The binder, a nanobody, covers a mostly helical surface on a DUF2470 domain-containing protein from Dothideomycetes incertae sedis, where small and nonpolar side chains lie among charged ones beside a loop. All structures and outcomes here are model predictions, and none comes from an experiment.

Target sequence: MGDTKDAAAKQRIISHMNADHQDSVMRYVEHYHNLSSFSARNAKLIDISLNEMRIDVDGKKYSISFEPTLESFRDARERVIAMDLEATASLKRSDITLKEYLRPQGRHSIILVLCLIGYAALFSRRNWQPGSYQYDYIWRHTPFLIPTLVKYQPLGLSLMVGLHTIETVYMWSRLSKHSVPTFSRVWWMWTVSTFCEGFGAHERVSSYVSRKREQKAKQKH

Starting binder: QVQLQESGGGLVQAGGSLRLSCAASGSTSGILYFGWYRQAPGKEREQVAGIYINGYKAYADSVKGRFTISRDNDTVYLQMNSLKPEDTAVYYCAARRPKSRGSSGTYMYWGQGTQVTVSS

Structure prediction before any mutation:
Amino acid sequence: MGDTKDAAAKQRIISHMNADHQDSVMRYVEHYHNLSSFSARNAKLIDISLNEMRIDVDGKKYSISFEPTLESFRDARERVIAMDLEATASLKRSDITLKEYLRPQGRHSIILVLCLIGYAALFSRRNWQPGSYQYDYIWRHTPFLIPTLVKYQPLGLSLMVGLHTIETVYMWSRLSKHSVPTFSRVWWMWTVSTFCEGFGAHERVSSYVSRKREQKAKQKH
Amino acid sequence: QVQLQESGGGLVQAGGSLRLSCAASGSTSGILYFGWYRQAPGKEREQVAGIYINGYKAYADSVKGRFTISRDNDTVYLQMNSLKPEDTAVYYCAARRPKSRGSSGTYMYWGQGTQVTVSS
Repeated sequence: MGDTKDAAAKQRIISHMNADHQDSVMRYVEHYHNLSSFSARNAKLIDISLNEMRIDVDGKKYSISFEPTLESFRDARERVIAMDLEATASLKRSDITLKEYLRPQGRHSIILVLCLIGYAALFSRRNWQPGSYQYDYIWRHTPFLIPTLVKYQPLGLSLMVGLHTIETVYMWSRLSKHSVPTFSRVWWMWTVSTFCEGFGAHERVSSYVSRKREQKAKQKH
Repeated sequence: QVQLQESGGGLVQAGGSLRLSCAASGSTSGILYFGWYRQAPGKEREQVAGIYINGYKAYADSVKGRFTISRDNDTVYLQMNSLKPEDTAVYYCAARRPKSRGSSGTYMYWGQGTQVTVSS
């Protein structure tokens, strides 16, 4: 019978899936029970047997059958990997989950700072008038530029906000493709970062995905 | 879009062996799963064996140790050893793949079936 060994095996699987593969647990309920990405965001594996997995999502219980049933809990790892590959393909998602935010470094940090300075400078026309901090330290020395800056300030601000908004909306598509739960901590960090710095955040997502894909390729041997 | 054609069925004496083949054609890239199913007269169709895209193989309890599923590209095989009269059925190949671009979900494609008869 081996009930003690089975209970320990169950608990290891449940703990491992919830700690390291919560994205897979989300994809299971999205694929097999048609939950939206938002609805599935808090999915948690609560039980596994030879016949099924049971997943809790915000108090609702969902069951996903193993067909055929598992021979033993030693087979569980390969079966849940196969099911995750199917769910990933069915949902049209990347094989790489974006699990963390990468803060800007190097030139991306410089770009972020310059973008924030740009927002501050373009925020209000008052920044170019006598008595403002910006005028008293910068524009006081080149007053001939102020009419041009004031004339084109609304266009400059509109373009900057518009472009960064477009890039942020595109980032939402990428976050979804890489299984990032909507409104999660990681989702917000990438969203705000993209609005503040623009395309640099996209470059870091691409770098993350490329690095993770290379790591996976090395592990297949 | 996926067409499946089985072959290799026939009549065999108990204790004998048969090897079924299933060739997939059409939109075969992205097939996630191949399976063998069987349906005996008066019974419901049951899964016999399956092979997943990651190479994991699963078998029904009634055929464990006697049947072996394998895959070579778009062809899947079922080696049936130590056949018993109760293995007599029409055997079907099945393949599951994602639905077309833009749609979520999967679809299961089926072959026409091949008869396996095991005499006592």

Numbering runs sequentially along each chain, without an antibody scheme. CDR1, CDR2 and CDR3 are the binder's variable loops. Each round makes replacements in the parent, the best design so far, and is judged against it.

Round 1. What does L32→Y/Y56→R/Y59→L/G102→D do? L32 in CDR1 rests on target E86 and A89. In CDR2, Y56 lies against target D75, E78 and R79, hydrogen-bonding to the last, while Y59 grazes target P68. G102 in CDR3 has no steady partner.

Result: The set is predicted to impair binding severely, and the parent stays. No reliable pose emerges, and no single replacement can be blamed.

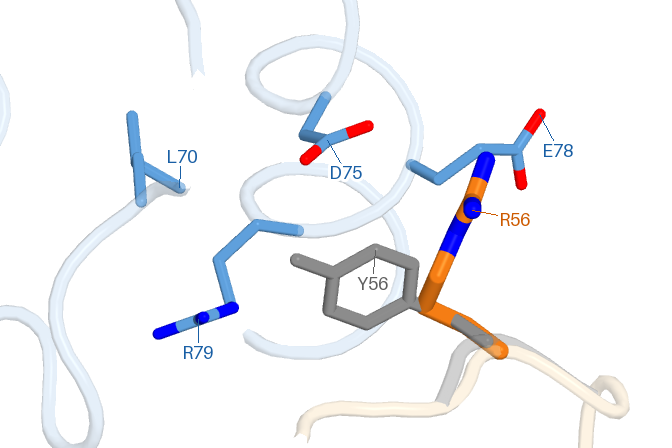
Y56→R overlaid on the parent's pose, with the old side chain gray, the new one orange, and target L70, D75, E78 and R79 blue. In every panel, a dashed line is a polar contact in that particular model; only those that persist from model to model count as bonds in the text.

Round 2. How does Y52→R fare? This CDR2 tyrosine hydrogen-bonds to the backbone of target E67 and leans on target R79 and A82.

Result: The variant is predicted to bind far worse and is dropped. Its placement is uncertain, but arginine may be repelled by target R79, besides lacking the ring.

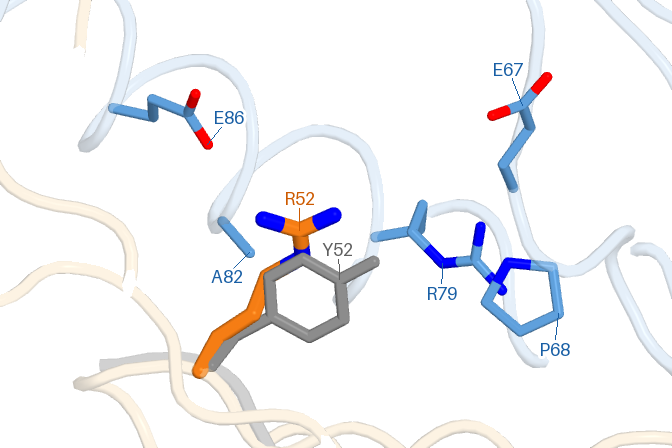
Y52→R on the parent's pose, near target E67, R79 and A82.

Round 3. What about Y52→D, which puts an acid where the same ring meets target E67, R79 and A82?

Result: Aspartate is expected to hurt greatly, so Y52 stays. The variant has no dependable pose. Since both charges fare badly, losing the ring and hydroxyl is the likelier cause.

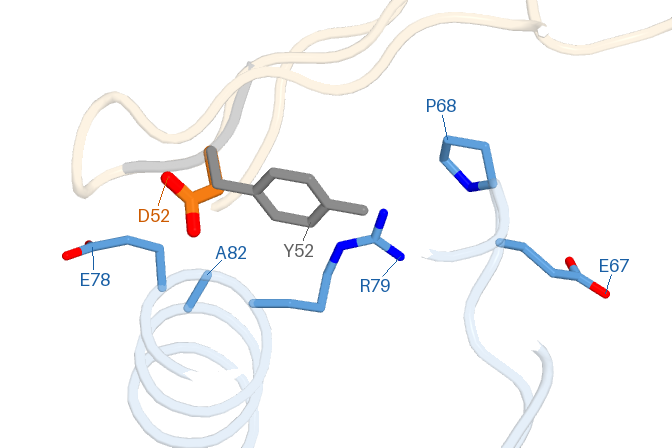
Y52→D on the parent's pose, near target E67, R79 and A82.

Round 4. What follows from Y56→F/Y59→L/S103→D/T106→N? Y56 contacts target D75, E78 and R79, and Y59 skims target P68. In CDR3, S103 brushes target S90 and K92, and T106 brushes target H31, E86 and S90.

Result: The combination is predicted to destabilize the complex greatly and is discarded. It cannot be placed with confidence. Phenylalanine lacks the hydroxyl for bonding to target R79, but Y59→L, shared with round 1, is also suspect, as are the CDR3 changes.

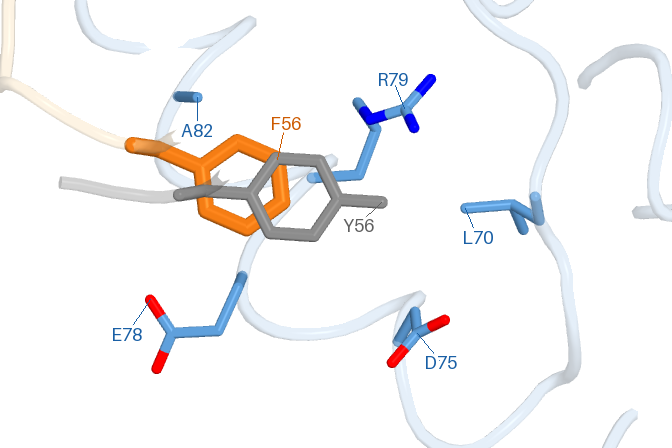
Y56→F beside target D75, E78, R79 and A82.

Round 5. How does CDR3 respond to P98→L? The proline sits against target A89.

Result: Leucine is predicted to diminish binding sharply, and P98 remains. No clear pose is found; proline's rigid ring may help shape the loop.

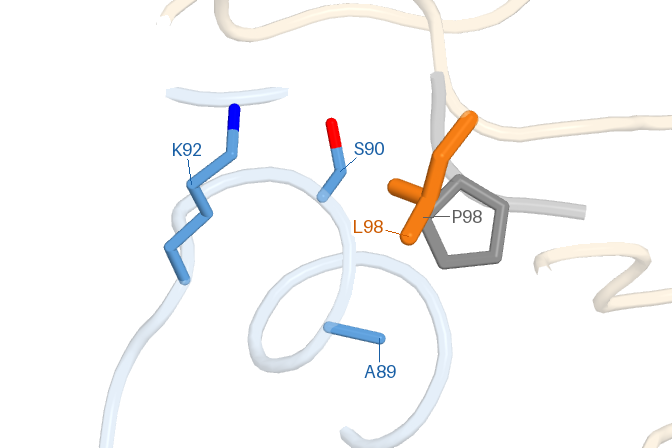
P98→L beside target A89, S90 and K92.

Round 6. What does L32→F do where CDR1 meets target E86 and A89?

Result: This variant is predicted to bind much worse and is set aside, with no trustworthy pose. An aromatic ring may be too bulky here, which would also fit the tyrosine in round 1.

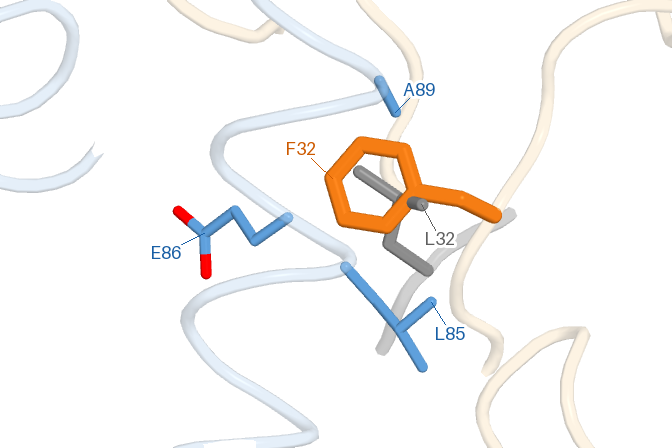
L32→F beside target L85, E86 and A89.

Round 7. What happens with Y52→G, which removes the side chain touching target E67, R79 and A82?

Result: Glycine is predicted to impair binding heavily, so the parent stands. Placement is again uncertain. With no new charge to blame, the case for tyrosine's own packing and hydrogen bond grows.

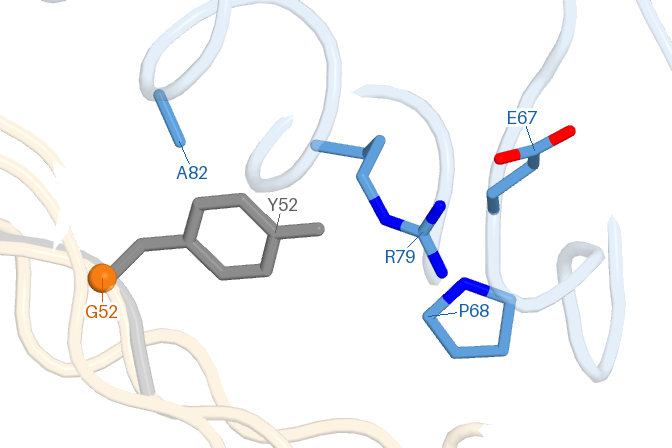
Y52→G on the parent's pose, near target E67, P68, R79 and A82.

Round 8. What is the effect of S104→R? This CDR3 serine only grazes target S90.

Result: Arginine is predicted to boost binding and is carried forward. It hydrogen-bonds to the backbone of target E30 and lies against target L91. Its length probably reaches partners that serine cannot.

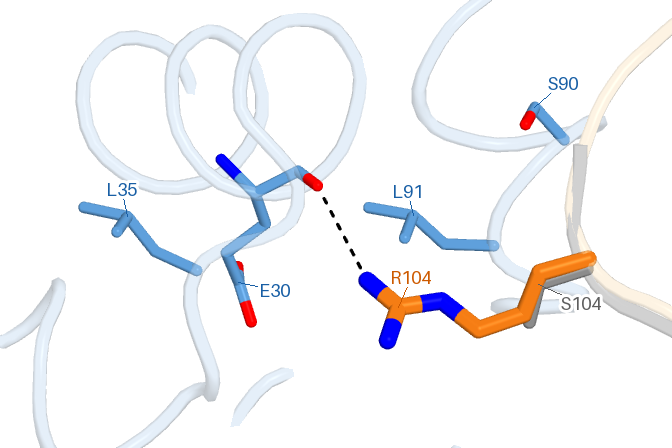
S104→R among target E30, L35, S90 and L91.

Round 9. How does Y52→R/N54→S/Y56→E/R101→S fare? In this parent, Y52 and its CDR2 neighbor N54 touch target A82, and N54 hydrogen-bonds to the backbone of target E78. Y56 still meets target D75, E78 and R79, while R101 in CDR3 has no lasting contact.

Result: Together they are expected to hurt badly, and the parent is retained. No credible pose appears. Y52→R could suffice as an explanation, given round 2, so little is learned about the others.

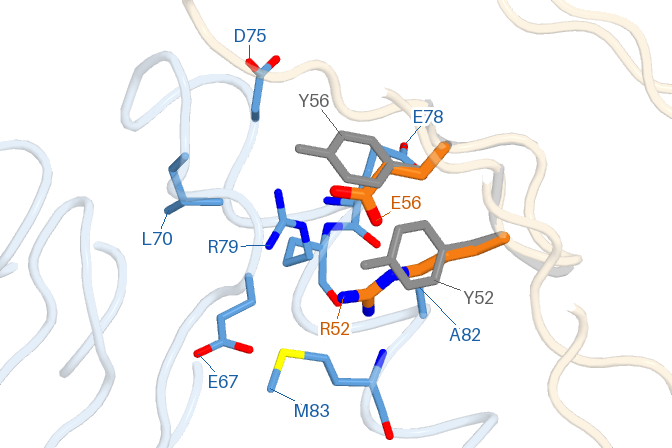
Y52→R/Y56→E on the parent's pose, near target E67, D75, E78, R79 and A82.

Round 10. What comes of G102→L? This CDR3 glycine now lightly touches target K92.

Result: Predicted binding is essentially unchanged, and glycine is kept. Leucine finds no steady partner, so its added bulk probably goes unused.

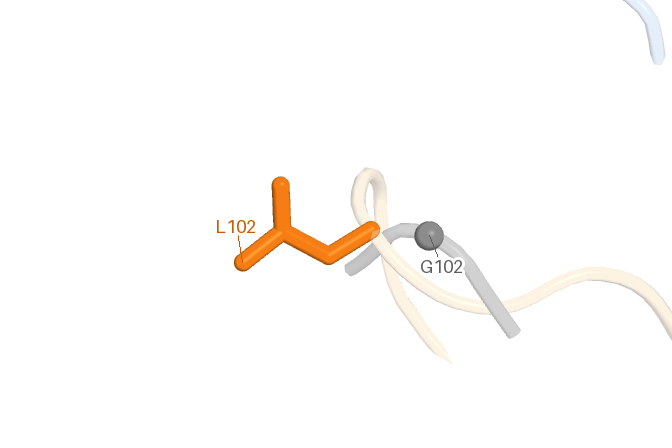
G102→L with the parent laid onto the new pose and no target residue close enough to draw.

Round 11. What does T106→S do? In the parent, this CDR3 threonine rests on target E86.

Result: Removing its methyl group is predicted to destabilize the complex greatly, so T106 stays. Serine makes a backbone-to-backbone hydrogen bond with target H31, and binder Y33, Y37 and Q47 gain contacts with target E67. However, binder N54 and Y56 lose their hydrogen bonds to target E78 and R79, and binder P98 leaves target A89. The smaller, more flexible residue may let the binder settle less favorably.

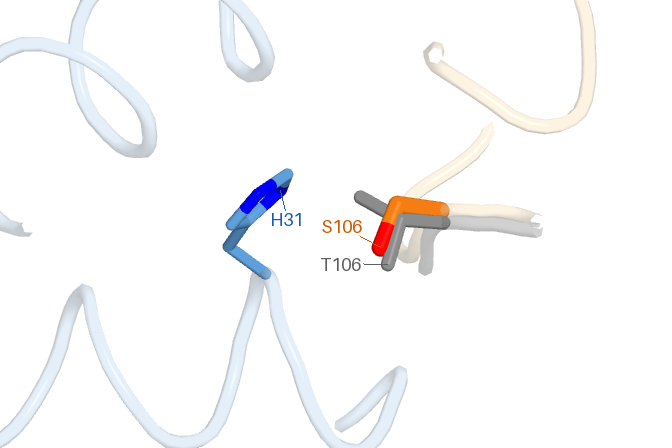
T106→S beside target H31, with the parent laid onto the new pose.

Round 12. What about Y59→F, where CDR2 skims target P68?

Result: The variant is predicted to bind about equally well and is not adopted. Phenylalanine keeps the same faint contact, suggesting that the hydroxyl adds little.

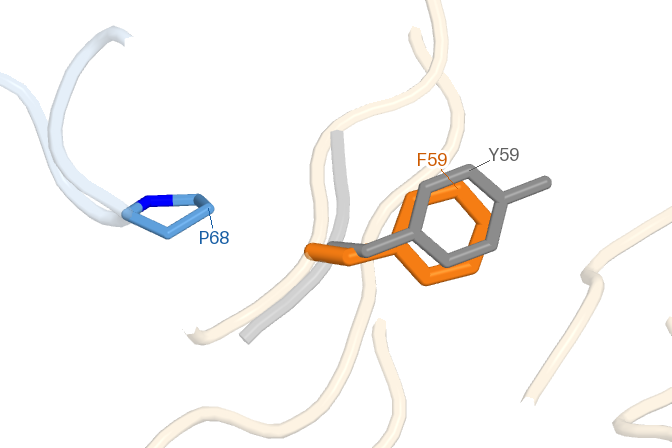
Y59→F beside target P68.

Round 13. What follows from R96→N? This CDR3 arginine lies against target E86 and forms a salt bridge with it.

Result: Asparagine is predicted to diminish binding severely, and R96 is retained. No firm pose results. A short, neutral amide presumably cannot replace arginine's reach and charge.

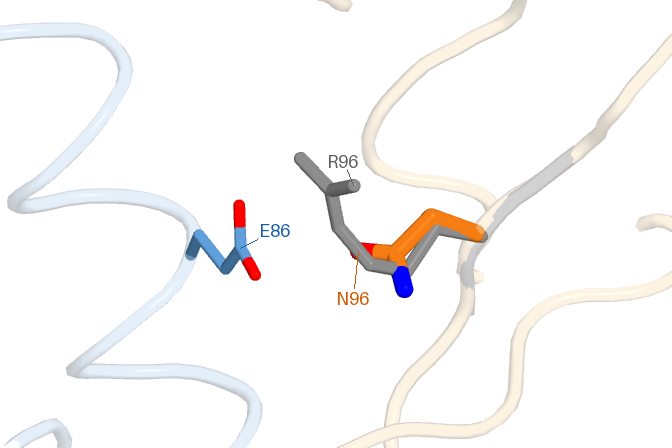
R96→N on the parent's pose, near target E86.

Round 14. How does N54→S fare alone? The asparagine bonds to the backbone of target E78 and touches target A82.

Result: Serine is predicted to improve binding and joins the parent. It rests on target L85, and the pose shifts. Binder L32 trades target A89 for S90, and binder Y33 and Y37 gain hydrogen bonds to target E67, the former to its backbone. Binder I53 leaves target L85, and binder Y56 loses its bond to target R79. The smaller residue may allow better seating, though similar contact changes in round 11 show that these alone do not explain the gain.

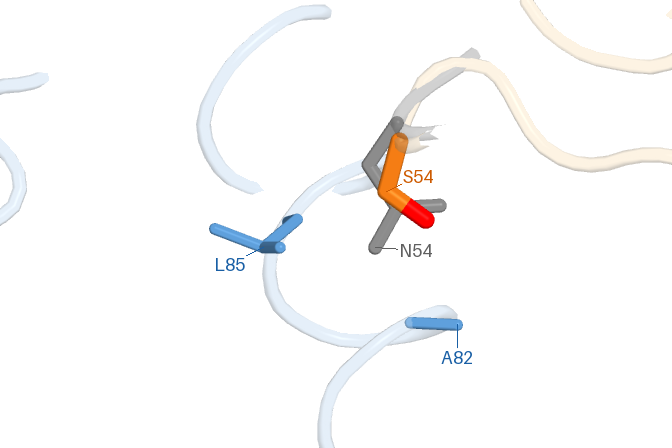
N54→S beside target A82 and L85, with the parent laid onto the new pose.

Round 15. What does K57→T/R97→V/K99→G/T106→P do? K57 in CDR2 and R97 in CDR3 have no steady partners. Further along CDR3, K99 brushes target N34, and T106 now sits on target H31.

Result: The set is predicted to stabilize the complex and is kept. P106 nestles against target H31 and Y32, while T57, V97 and G99 make no lasting contact. The backbone of binder S103 gains a hydrogen bond to target N34. Binder Y37 loses its bond to target E67, and binder R96 and R104 lose packing against target Y32 and N34, respectively. Proline may add useful rigidity and nonpolar surface, but no replacement can be credited alone.

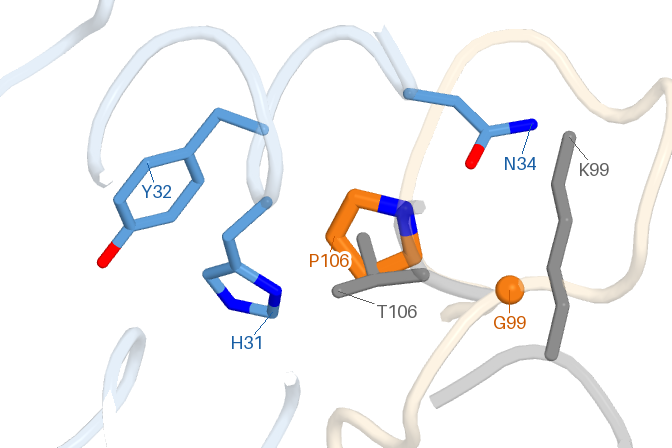
T106→P/K99→G near target H31, Y32 and N34.

The best design overall carries N54→S/K57→T/R97→V/K99→G/S104→R/T106→P. It is predicted to bind far better than the start, with a confidently modelled interface.

Final binder: QVQLQESGGGLVQAGGSLRLSCAASGSTSGILYFGWYRQAPGKEREQVAGIYISGYTAYADSVKGRFTISRDNDTVYLQMNSLKPEDTAVYYCAARVPGSRGSRGPYMYWGQGTQVTVSS

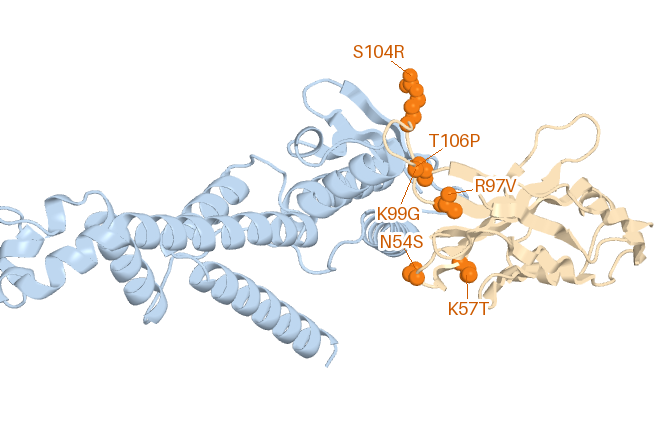
The final complex, with the target pale blue, the binder pale orange, and side chains that differ from the start as orange spheres.

What does this target want from a binder? The predictions favor tyrosine at binder position 52, lying against target R79, A82 and M83 and bonding to the backbone of target E67. They also favor a long, positive side chain at 96, where arginine bridges to target E67 and E86. Leucine at 32 and proline at 98 suit the helical surface around target S90. Binder Y56 covers target E78, R79 and A82 and seems worth keeping, although it is never replaced alone.

Around this core, the predictions favor a small serine at binder position 54 and arginine at 104, though the contacts that arginine first makes do not persist. Proline at 106 fits against target H31 and Y32, with support only as part of a set. The changes to avoid, all expected to hurt greatly, are charged residues or glycine at 52, an aromatic ring at 32, a short neutral residue at 96, leucine at 98 and serine at 106.